# Nanobody variants against a Streptosporangiaceae carboxylesterase

A leucine, flanked on its strand by a small glycine and alanine, marked the site examined on the pimeloyl-ACP methyl ester carboxylesterase from Streptosporangiaceae. All structures and binding effects described here were computed, and none was measured.

Target sequence: MTMIESRGIAYDEAGRATGACADAVVLVHAGVADRRMWEHQFRTLAREHRVIRYDWRGHGESRDPGPEVCHHEDLLAVLDALHVRRAVLVGCSMGGGYGVEAALAAPGRVAGLALIGLPVRLVQPGTPV

Starting nanobody: DVQLVESGGGSVQAGGSLRLSCAASGKTDSIAIMGWFRQAPGKEREGVAAGIRIDGSTYYADSVKGRFTVSLDNAENTVYLQMNSLKPEDTALYYCAAFVISPDFPGYIVRFFYWGQGTQVTVSS

Modelled complex:
Amino acid sequence: MTMIESRGIAYDEAGRATGACADAVVLVHAGVADRRMWEHQFRTLAREHRVIRYDWRGHGESRDPGPEVCHHEDLLAVLDALHVRRAVLVGCSMGGGYGVEAALAAPGRVAGLALIGLPVRLVQPGTPV
Amino acid sequence: DVQLVESGGGSVQAGGSLRLSCAASGKTDSIAIMGWFRQAPGKEREGVAAGIRIDGSTYYADSVKGRFTVSLDNAENTVYLQMNSLKPEDTALYYCAAFVISPDFPGYIVRFFYWGQGTQVTVSS
């Protein structure tokens, strides 16, 4: 387990960027899960990319947040702490929303988005995740 | 291979309203998100609003919540921005943006933003 101590965020990192694709891949878990939901994707993507997964605060091994937590700002802080200039964000459910919010707040830091398990709960597979 | 054309910009007094539109053409089937960014002189480009085509979810910058509404017409591949209660601080060049994403993962990584050329919005006191 590795921790970003300033925010109490637990994360894993693997792989390295190769060739023409220098952007990191950041995996952002669903609201009922933690970073371990990404185990297969984390291992597979690390073969060709620098891949980061983290527990957003209040989940997994991360600290509980205070009442003023802003999860997309925490996402951007993860990029800063790990020296990630730009990332492709892969988000599931609520994690996808944080990815969209991060892209709005800091478009220069987000190279792309992949959204999984969108918020239409009655018809979306995997709700809860 | 996506082209975006914005329209609807102009000048208005504070408190007024404008409606921006942006039509996408080309390989539009791959577009999953359409949205609006803006850039004032001497400032970095910032996100304003975005809509997700598949489920209609919308996202807004805090500075525009309650005043701006983004909406999508998927049949016409068009995104709109209704801007109400305009303030001088809203003066900027407004850009349409389209995001291409894949729901099939981990098979590929999608890189994009496609950007329009921008439409000017000027709000006078």

Each design was made from, and compared with, the current lead. At first this was the starting nanobody, which could not be placed reliably on the target. Swapped positions always belong to the binder.

## The CDR3 loop

Swapping F to Y at position 105 and V to L at position 110 left the ranking about the same. The added hydroxyl and longer aliphatic chain did not settle the pose, and neither swap was kept.

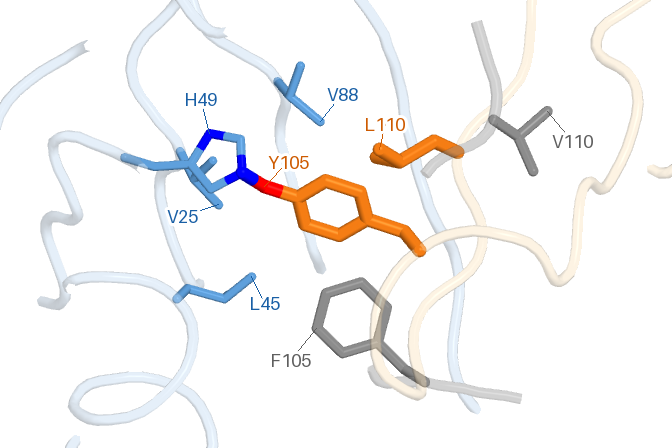
F to Y at position 105 and V to L at position 110 near target L45, H49 and V88, with old side chains gray, new ones orange and target residues blue. Each close-up shows one of several predicted models, with close polar atoms joined by dashes; only those that persist from model to model count as bonds in the text.

The design with I to R at position 101 and F to Y at position 105 ranked lower. The loop became more polar, but with both poses uncertain, no contact explained the drop.

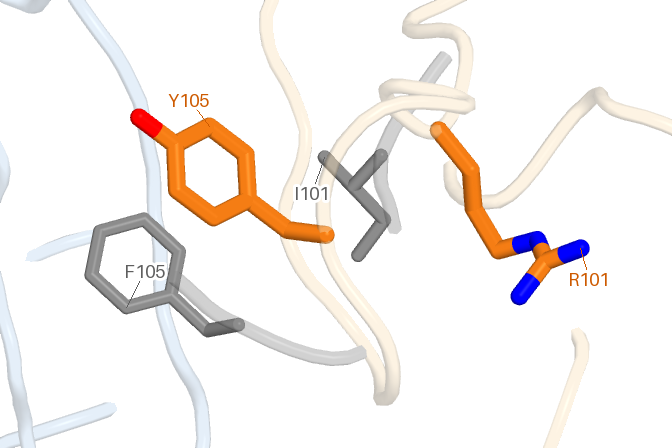
I to R at position 101 and F to Y at position 105, with no target residue near enough to draw.

Combining I to P at position 101 with F to Y at position 113 made little difference to the rank. Proline restricts a backbone, yet the placement stayed unresolved.

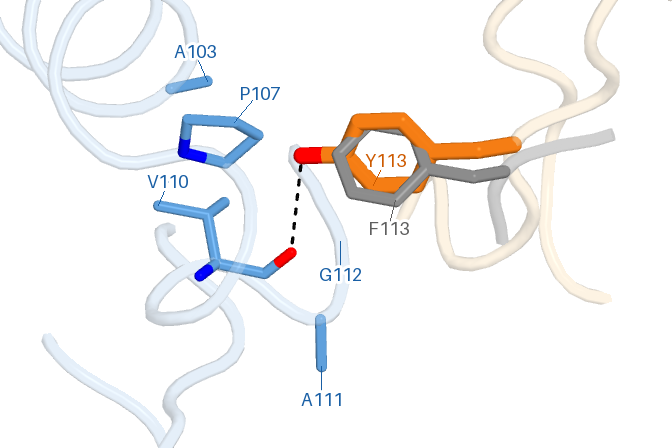
F to Y at position 113, with target A103, P107 and A111.

Together, F to W at position 99 and G to A at position 107 were expected to enhance affinity, and this design became the current lead. A defined pose emerged, with W99 against target A103 and L113, while A107 made no consistent contact. The larger ring may have covered more nonpolar surface, and alanine may have stiffened the loop, but their effects were not separated.

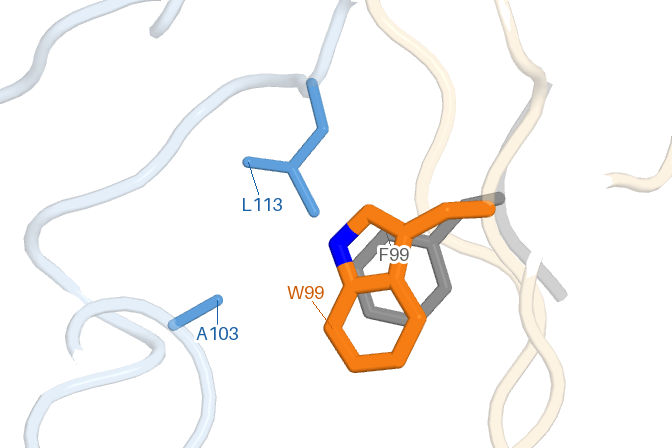
F to W at position 99, with target A103 and L113.

## Nonpolar side chains of CDR2 and CDR3

A design carrying I to Y at position 52, F to Y at position 105, I to Q at position 109 and V to L at position 110 ranked far lower. In the current lead, I52 grazed target V100, L115 and L118, and binder V110 grazed target G112 and L113. F105 rested on target Q41, L45 and V90, and I109 on target V88. The variant had no reliable pose. A polar amide may have been a poor partner for V88, though any of the swaps could have contributed.

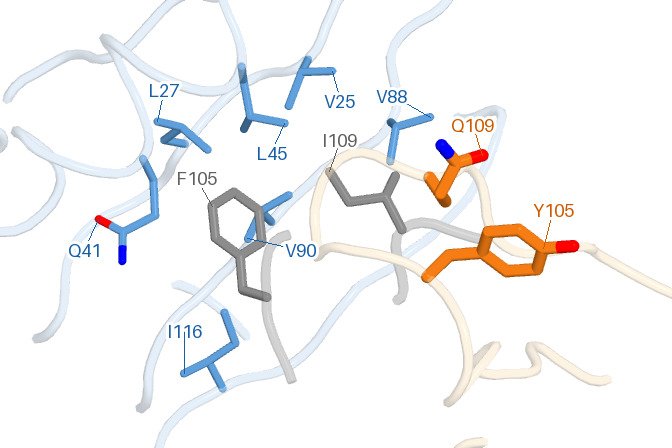
F to Y at position 105 and I to Q at position 109, overlaid on the earlier pose with target Q41, L45, V88 and V90.

Swapping I to V at position 54, W to R at position 99, F to Y at position 105 and P to S at position 106 was expected to reduce affinity sharply. I54 had made only glancing contact around target P119, whereas F105 and P106 had both leaned on target L45. The pose became uncertain, perhaps partly because a charged arginine replaced the ring lying on target A103 and L113.

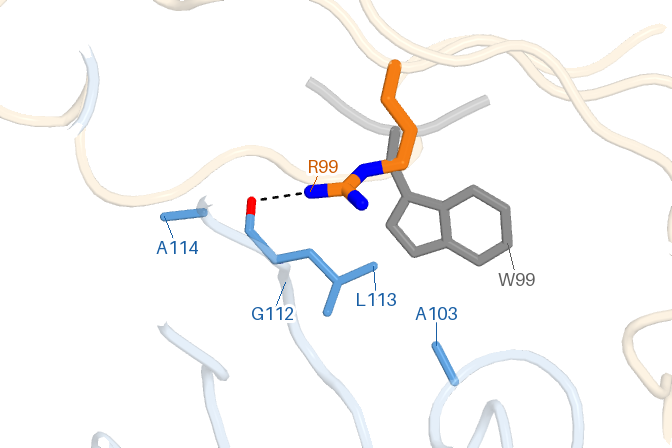
W to R at position 99, with target A103, G112, L113 and A114.

With V to E at position 100 and F to Y at position 105, the design ranked lower. Its placement was again unclear. Binder V100 had no lasting target contact to lose, so the cost may have come from a new charge within the loop, or from adding a hydroxyl where F105 had met target L45 and V90.

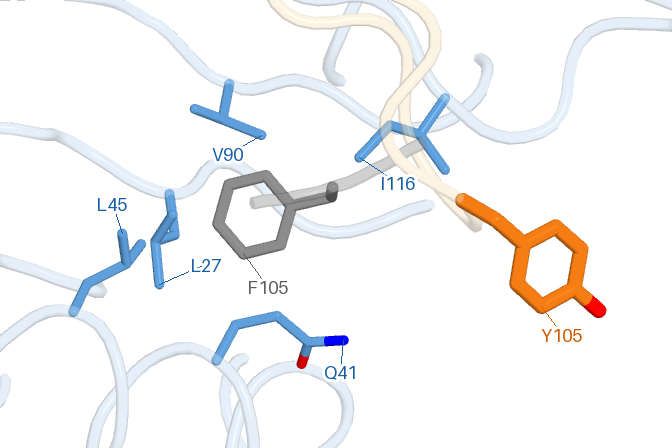
F to Y at position 105, overlaid on the earlier pose with target Q41, L45 and V90.

## Position 59 and the target helix

Changing D to V at position 29 and Y to V at position 59 put the design far lower in rank. In CDR1, D29 had only brushed target P125, but Y59 in CDR2 had lain across the target's helical G97, V100 and E101. Glycine leaves room on a helix for a flat ring, a space that valine probably could not fill. No dependable pose remained.

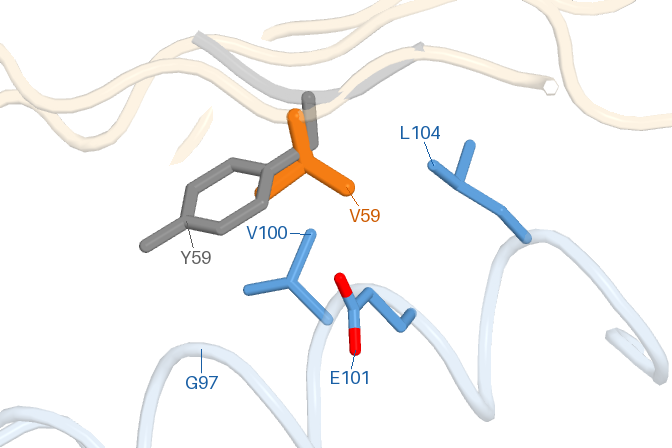
Y to V at position 59, with target G97, V100, E101 and L104.

The pairing of D to Y at position 55 with Y to D at position 59 was expected to reduce affinity greatly. D55 had just reached target L118, and the variant could not be placed with confidence. Aspartate at 59 removed the ring from the helix and may also have been repelled by target E101.

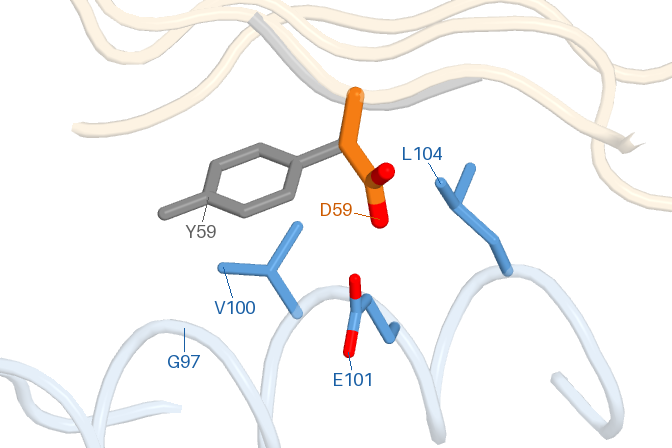
Y to D at position 59, overlaid on the earlier pose with target G97, V100 and E101.

After swaps of D to H at position 29 and Y to M at position 59, the design ranked far lower. The light contact with target P125 and the packing on the helix gave way to an uncertain pose. Branched, acidic and flexible replacements had all fared badly, suggesting that the aromatic shape mattered, although each came with another swap.

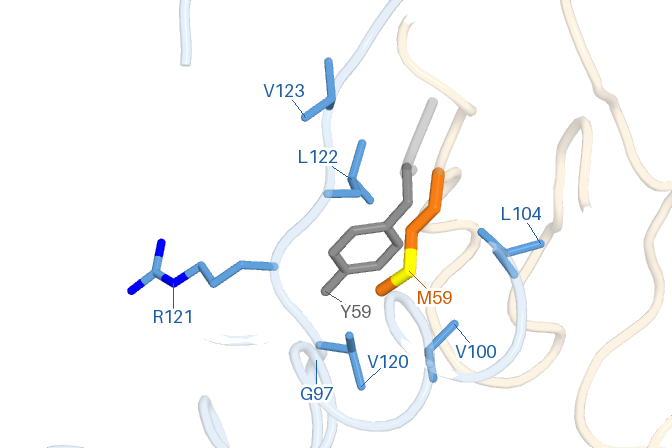
Y to M at position 59, with target G97, V100, L104 and V120.

## CDR3 along the target strand

Swapping V to L at position 110 and F to L at position 112 was expected to enhance affinity, and both were carried into the current lead. Where valine had skimmed target G112 and L113, L110 formed a backbone-to-backbone hydrogen bond with target L113 and packed against L113 and L115. Binder L112 lightly touched target P107, whereas F112 had had no steady partner.

The pose also shifted. Binder I109 gained contact with target G112, binder R111 hydrogen-bonded to the backbone of target A111, and F105 traded target V90 for H49. Leucine's extra reach may have let side chain and backbone engage the strand together, although the two swaps were not tested apart.

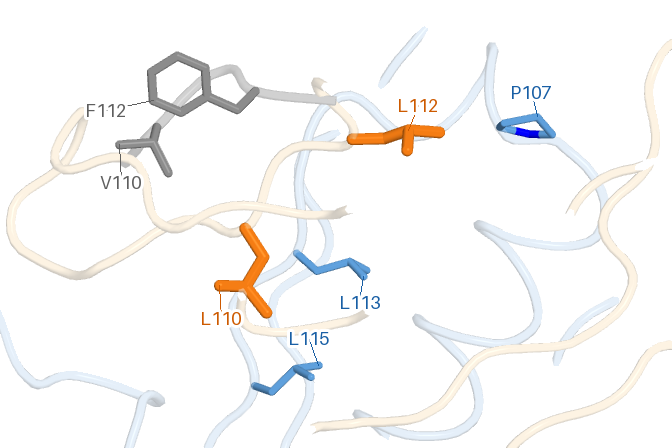
V to L at position 110 and F to L at position 112, with target P107, L113 and L115.

The design with A to S at position 107 and L to F at position 112 ranked far lower. Neither alanine nor serine held a target contact, and F112 gave up the touch on target P107. As the pose moved, W99 settled onto target L113, but F105 left target L45 and H49, and I109 left target G112. The cost therefore appeared largely indirect.

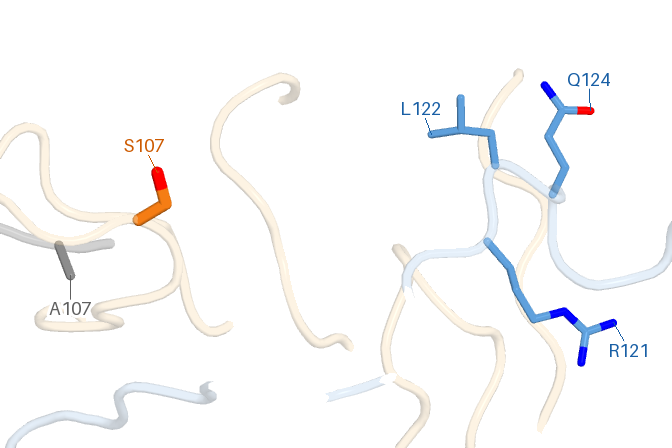
A to S at position 107, with target R121, L122 and Q124.

Introducing Y to R at position 59 and L to N at position 110 was expected to reduce affinity steeply. Polar side chains replaced both the ring on the target helix and the leucine on target L113 and L115, and no clear pose survived. Asparagine has the same backbone groups as leucine, but probably could not supply the nonpolar packing around the hydrogen bond.

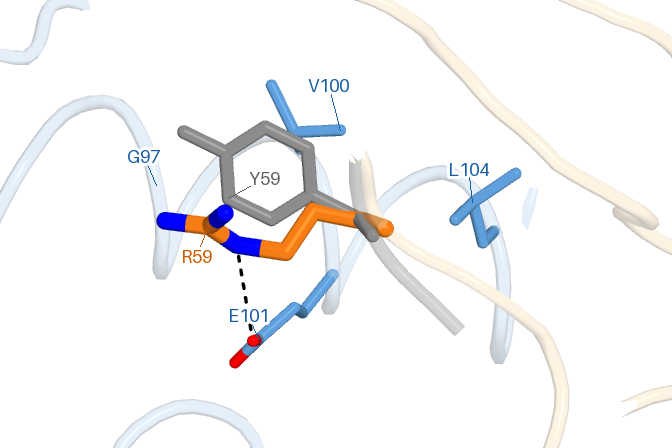
Y to R at position 59, with target G97, V100, E101 and L104.

A combination of I to Y at position 33, I to V at position 52, Y to P at position 108 and L to R at position 110 ranked far lower. I33 had grazed target V100, L113 and L115, I52 had rested on target L118, and Y108 had covered target V123, Q124 and P125. The variant's placement was unreliable. Loss of that ring and a new charge beside the strand's leucines were both plausible causes.

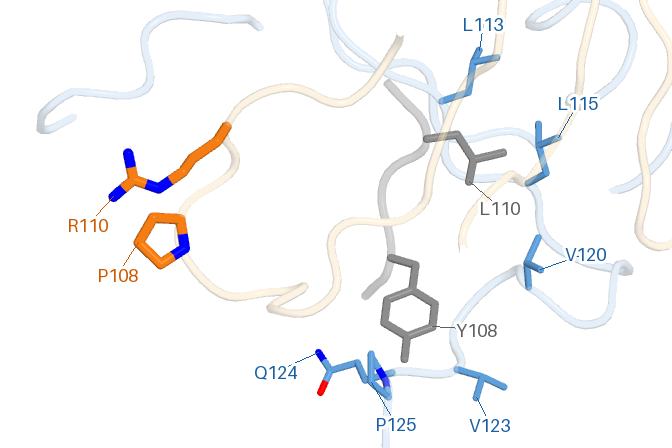
Y to P at position 108 and L to R at position 110, overlaid on the earlier pose with target L113, L115, V123 and P125.

Swaps of I to T at position 33, I to V at position 101, Y to P at position 108 and L to F at position 110 were expected to reduce affinity greatly. T33 still brushed target V100 and L115, and V101 newly grazed L115. P108 lost the tyrosine's packing and only skimmed target E48 and H49, while F110 held no steady contact.

In the shifted pose, binder F37, I52 and W99 gained packing, but I109 and R111 lost their links to target G112 and A111, and F105 left target H49. Hydrophobicity alone thus seemed insufficient at position 110, though the nearby proline may itself have distorted the loop.

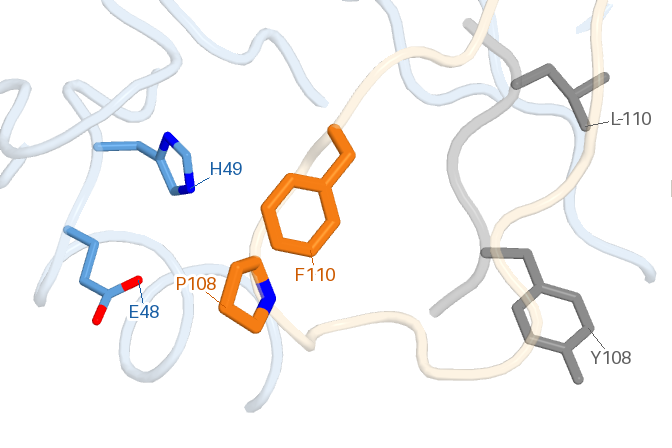
Y to P at position 108 and L to F at position 110, with target E48 and H49.

## Target L104 and the edges of the interface

With A to L at position 50 and W to L at position 99, the design ranked far lower. A50 had sat against target L104, and W99 had lightly touched target A103, L104 and L113. The pose became uncertain, possibly because leucine crowded a space suited to a methyl group, or because the loop needed tryptophan's bulk.

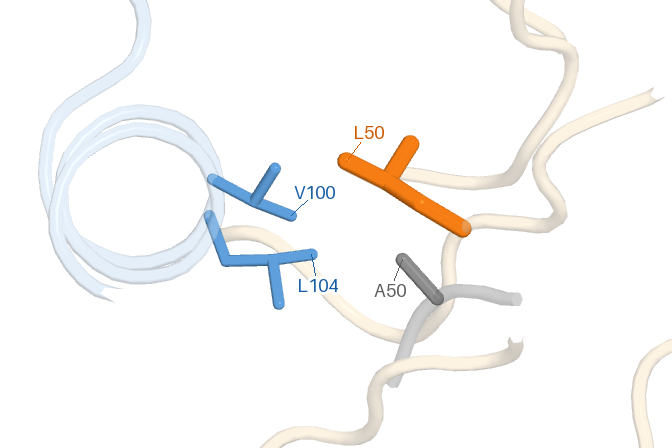
A to L at position 50, with target V100 and L104.

Changing I to P at position 101 and L to F at position 112 was expected to reduce affinity. Binder position 101 had no regular partner before or after, but the touch on target P107 disappeared and the pose moved. Both designs that restored F112 had ranked lower, which suggested a preference for leucine without isolating it.

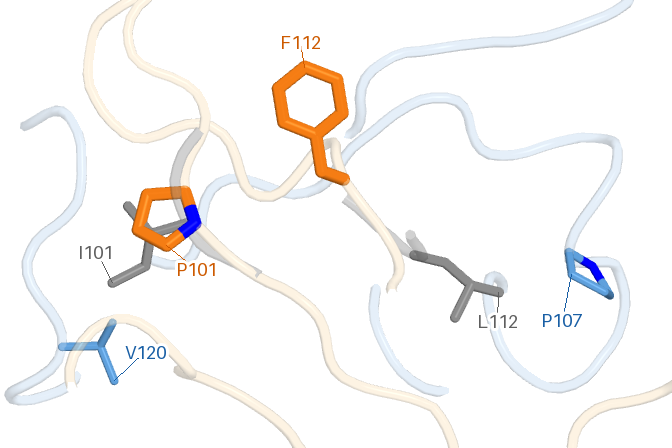
I to P at position 101 and L to F at position 112, with target P107 and V120.

The design combining I to S at position 54, I to R at position 101, F to Y at position 105 and F to K at position 113 ranked far higher and became the current lead. The contacts did not explain the gain. None of the new residues engaged the target steadily, and the packing of I54 on target P119 and of F105 on target L45 and H49 was lost. More polar side chains may have suited solvent-facing positions. Any such benefit probably depended on context, since R101 and Y105 together had lowered the rank of the starting nanobody.

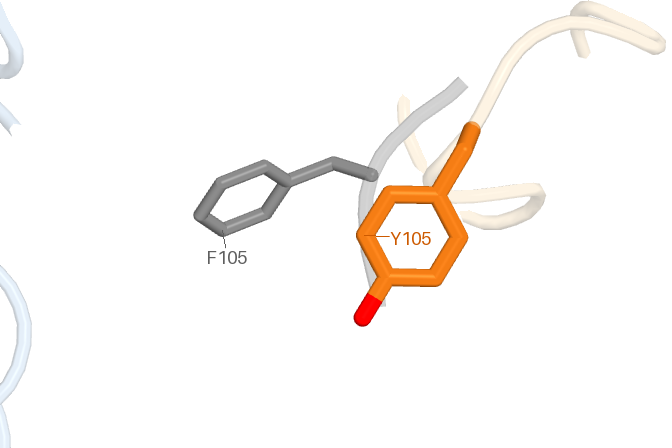
F to Y at position 105, with no target residue near enough to draw.

## The assembled interface

That design was the best overall, ranking far higher than the start with a confidently predicted interface. It carried W99 and A107, then L110 and L112, and finally S54, R101, Y105 and K113.

Final nanobody: DVQLVESGGGSVQAGGSLRLSCAASGKTDSIAIMGWFRQAPGKEREGVAAGIRSDGSTYYADSVKGRFTVSLDNAENTVYLQMNSLKPEDTALYYCAAWVRSPDYPAYILRLKYWGQGTQVTVSS

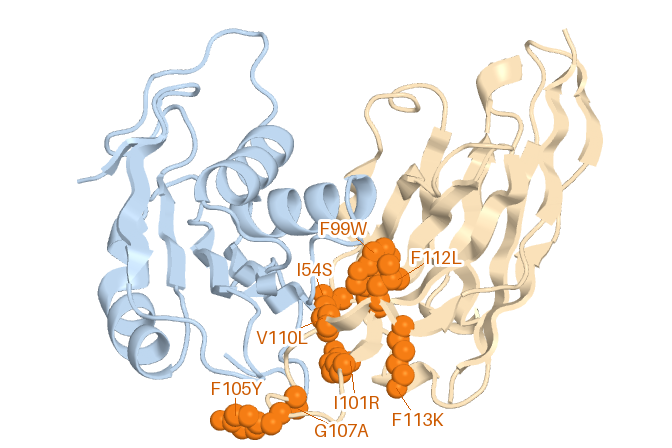
The whole final complex, with the target pale blue, the binder pale orange and side chains that differ from the start as orange spheres.

The predictions favored a binder that engaged both the helix and the strands of this largely nonpolar site. On the helix, they favored an aromatic Y59 over target G97, V100 and E101, and a small A50 against target L104. The unchanged framework also took part, with F37 resting on target L104 and P107 and G47 forming a backbone hydrogen bond with L104. On the strands, they favored aliphatic side chains: I109 against target V88 and G112, and L110 against target L113 and L115, with its backbone bonded to L113. Binder R111 added a hydrogen bond to the backbone of target A111. Like charges remained close, binder R111 to target R86 and binder D62 to target E73, and no design tested replacing them.

Designs ranked lower when they removed the ring at binder position 59 or 99, enlarged position 50, put proline at 108 or polar residues at 109 or 110, or restored phenylalanine at 112. Because those swaps always came with others, each warning remained an inference. Overall, the predictions favored closely fitted nonpolar side chains and backbone hydrogen bonds at the centre of the interface, with room for polar residues at positions off the target surface.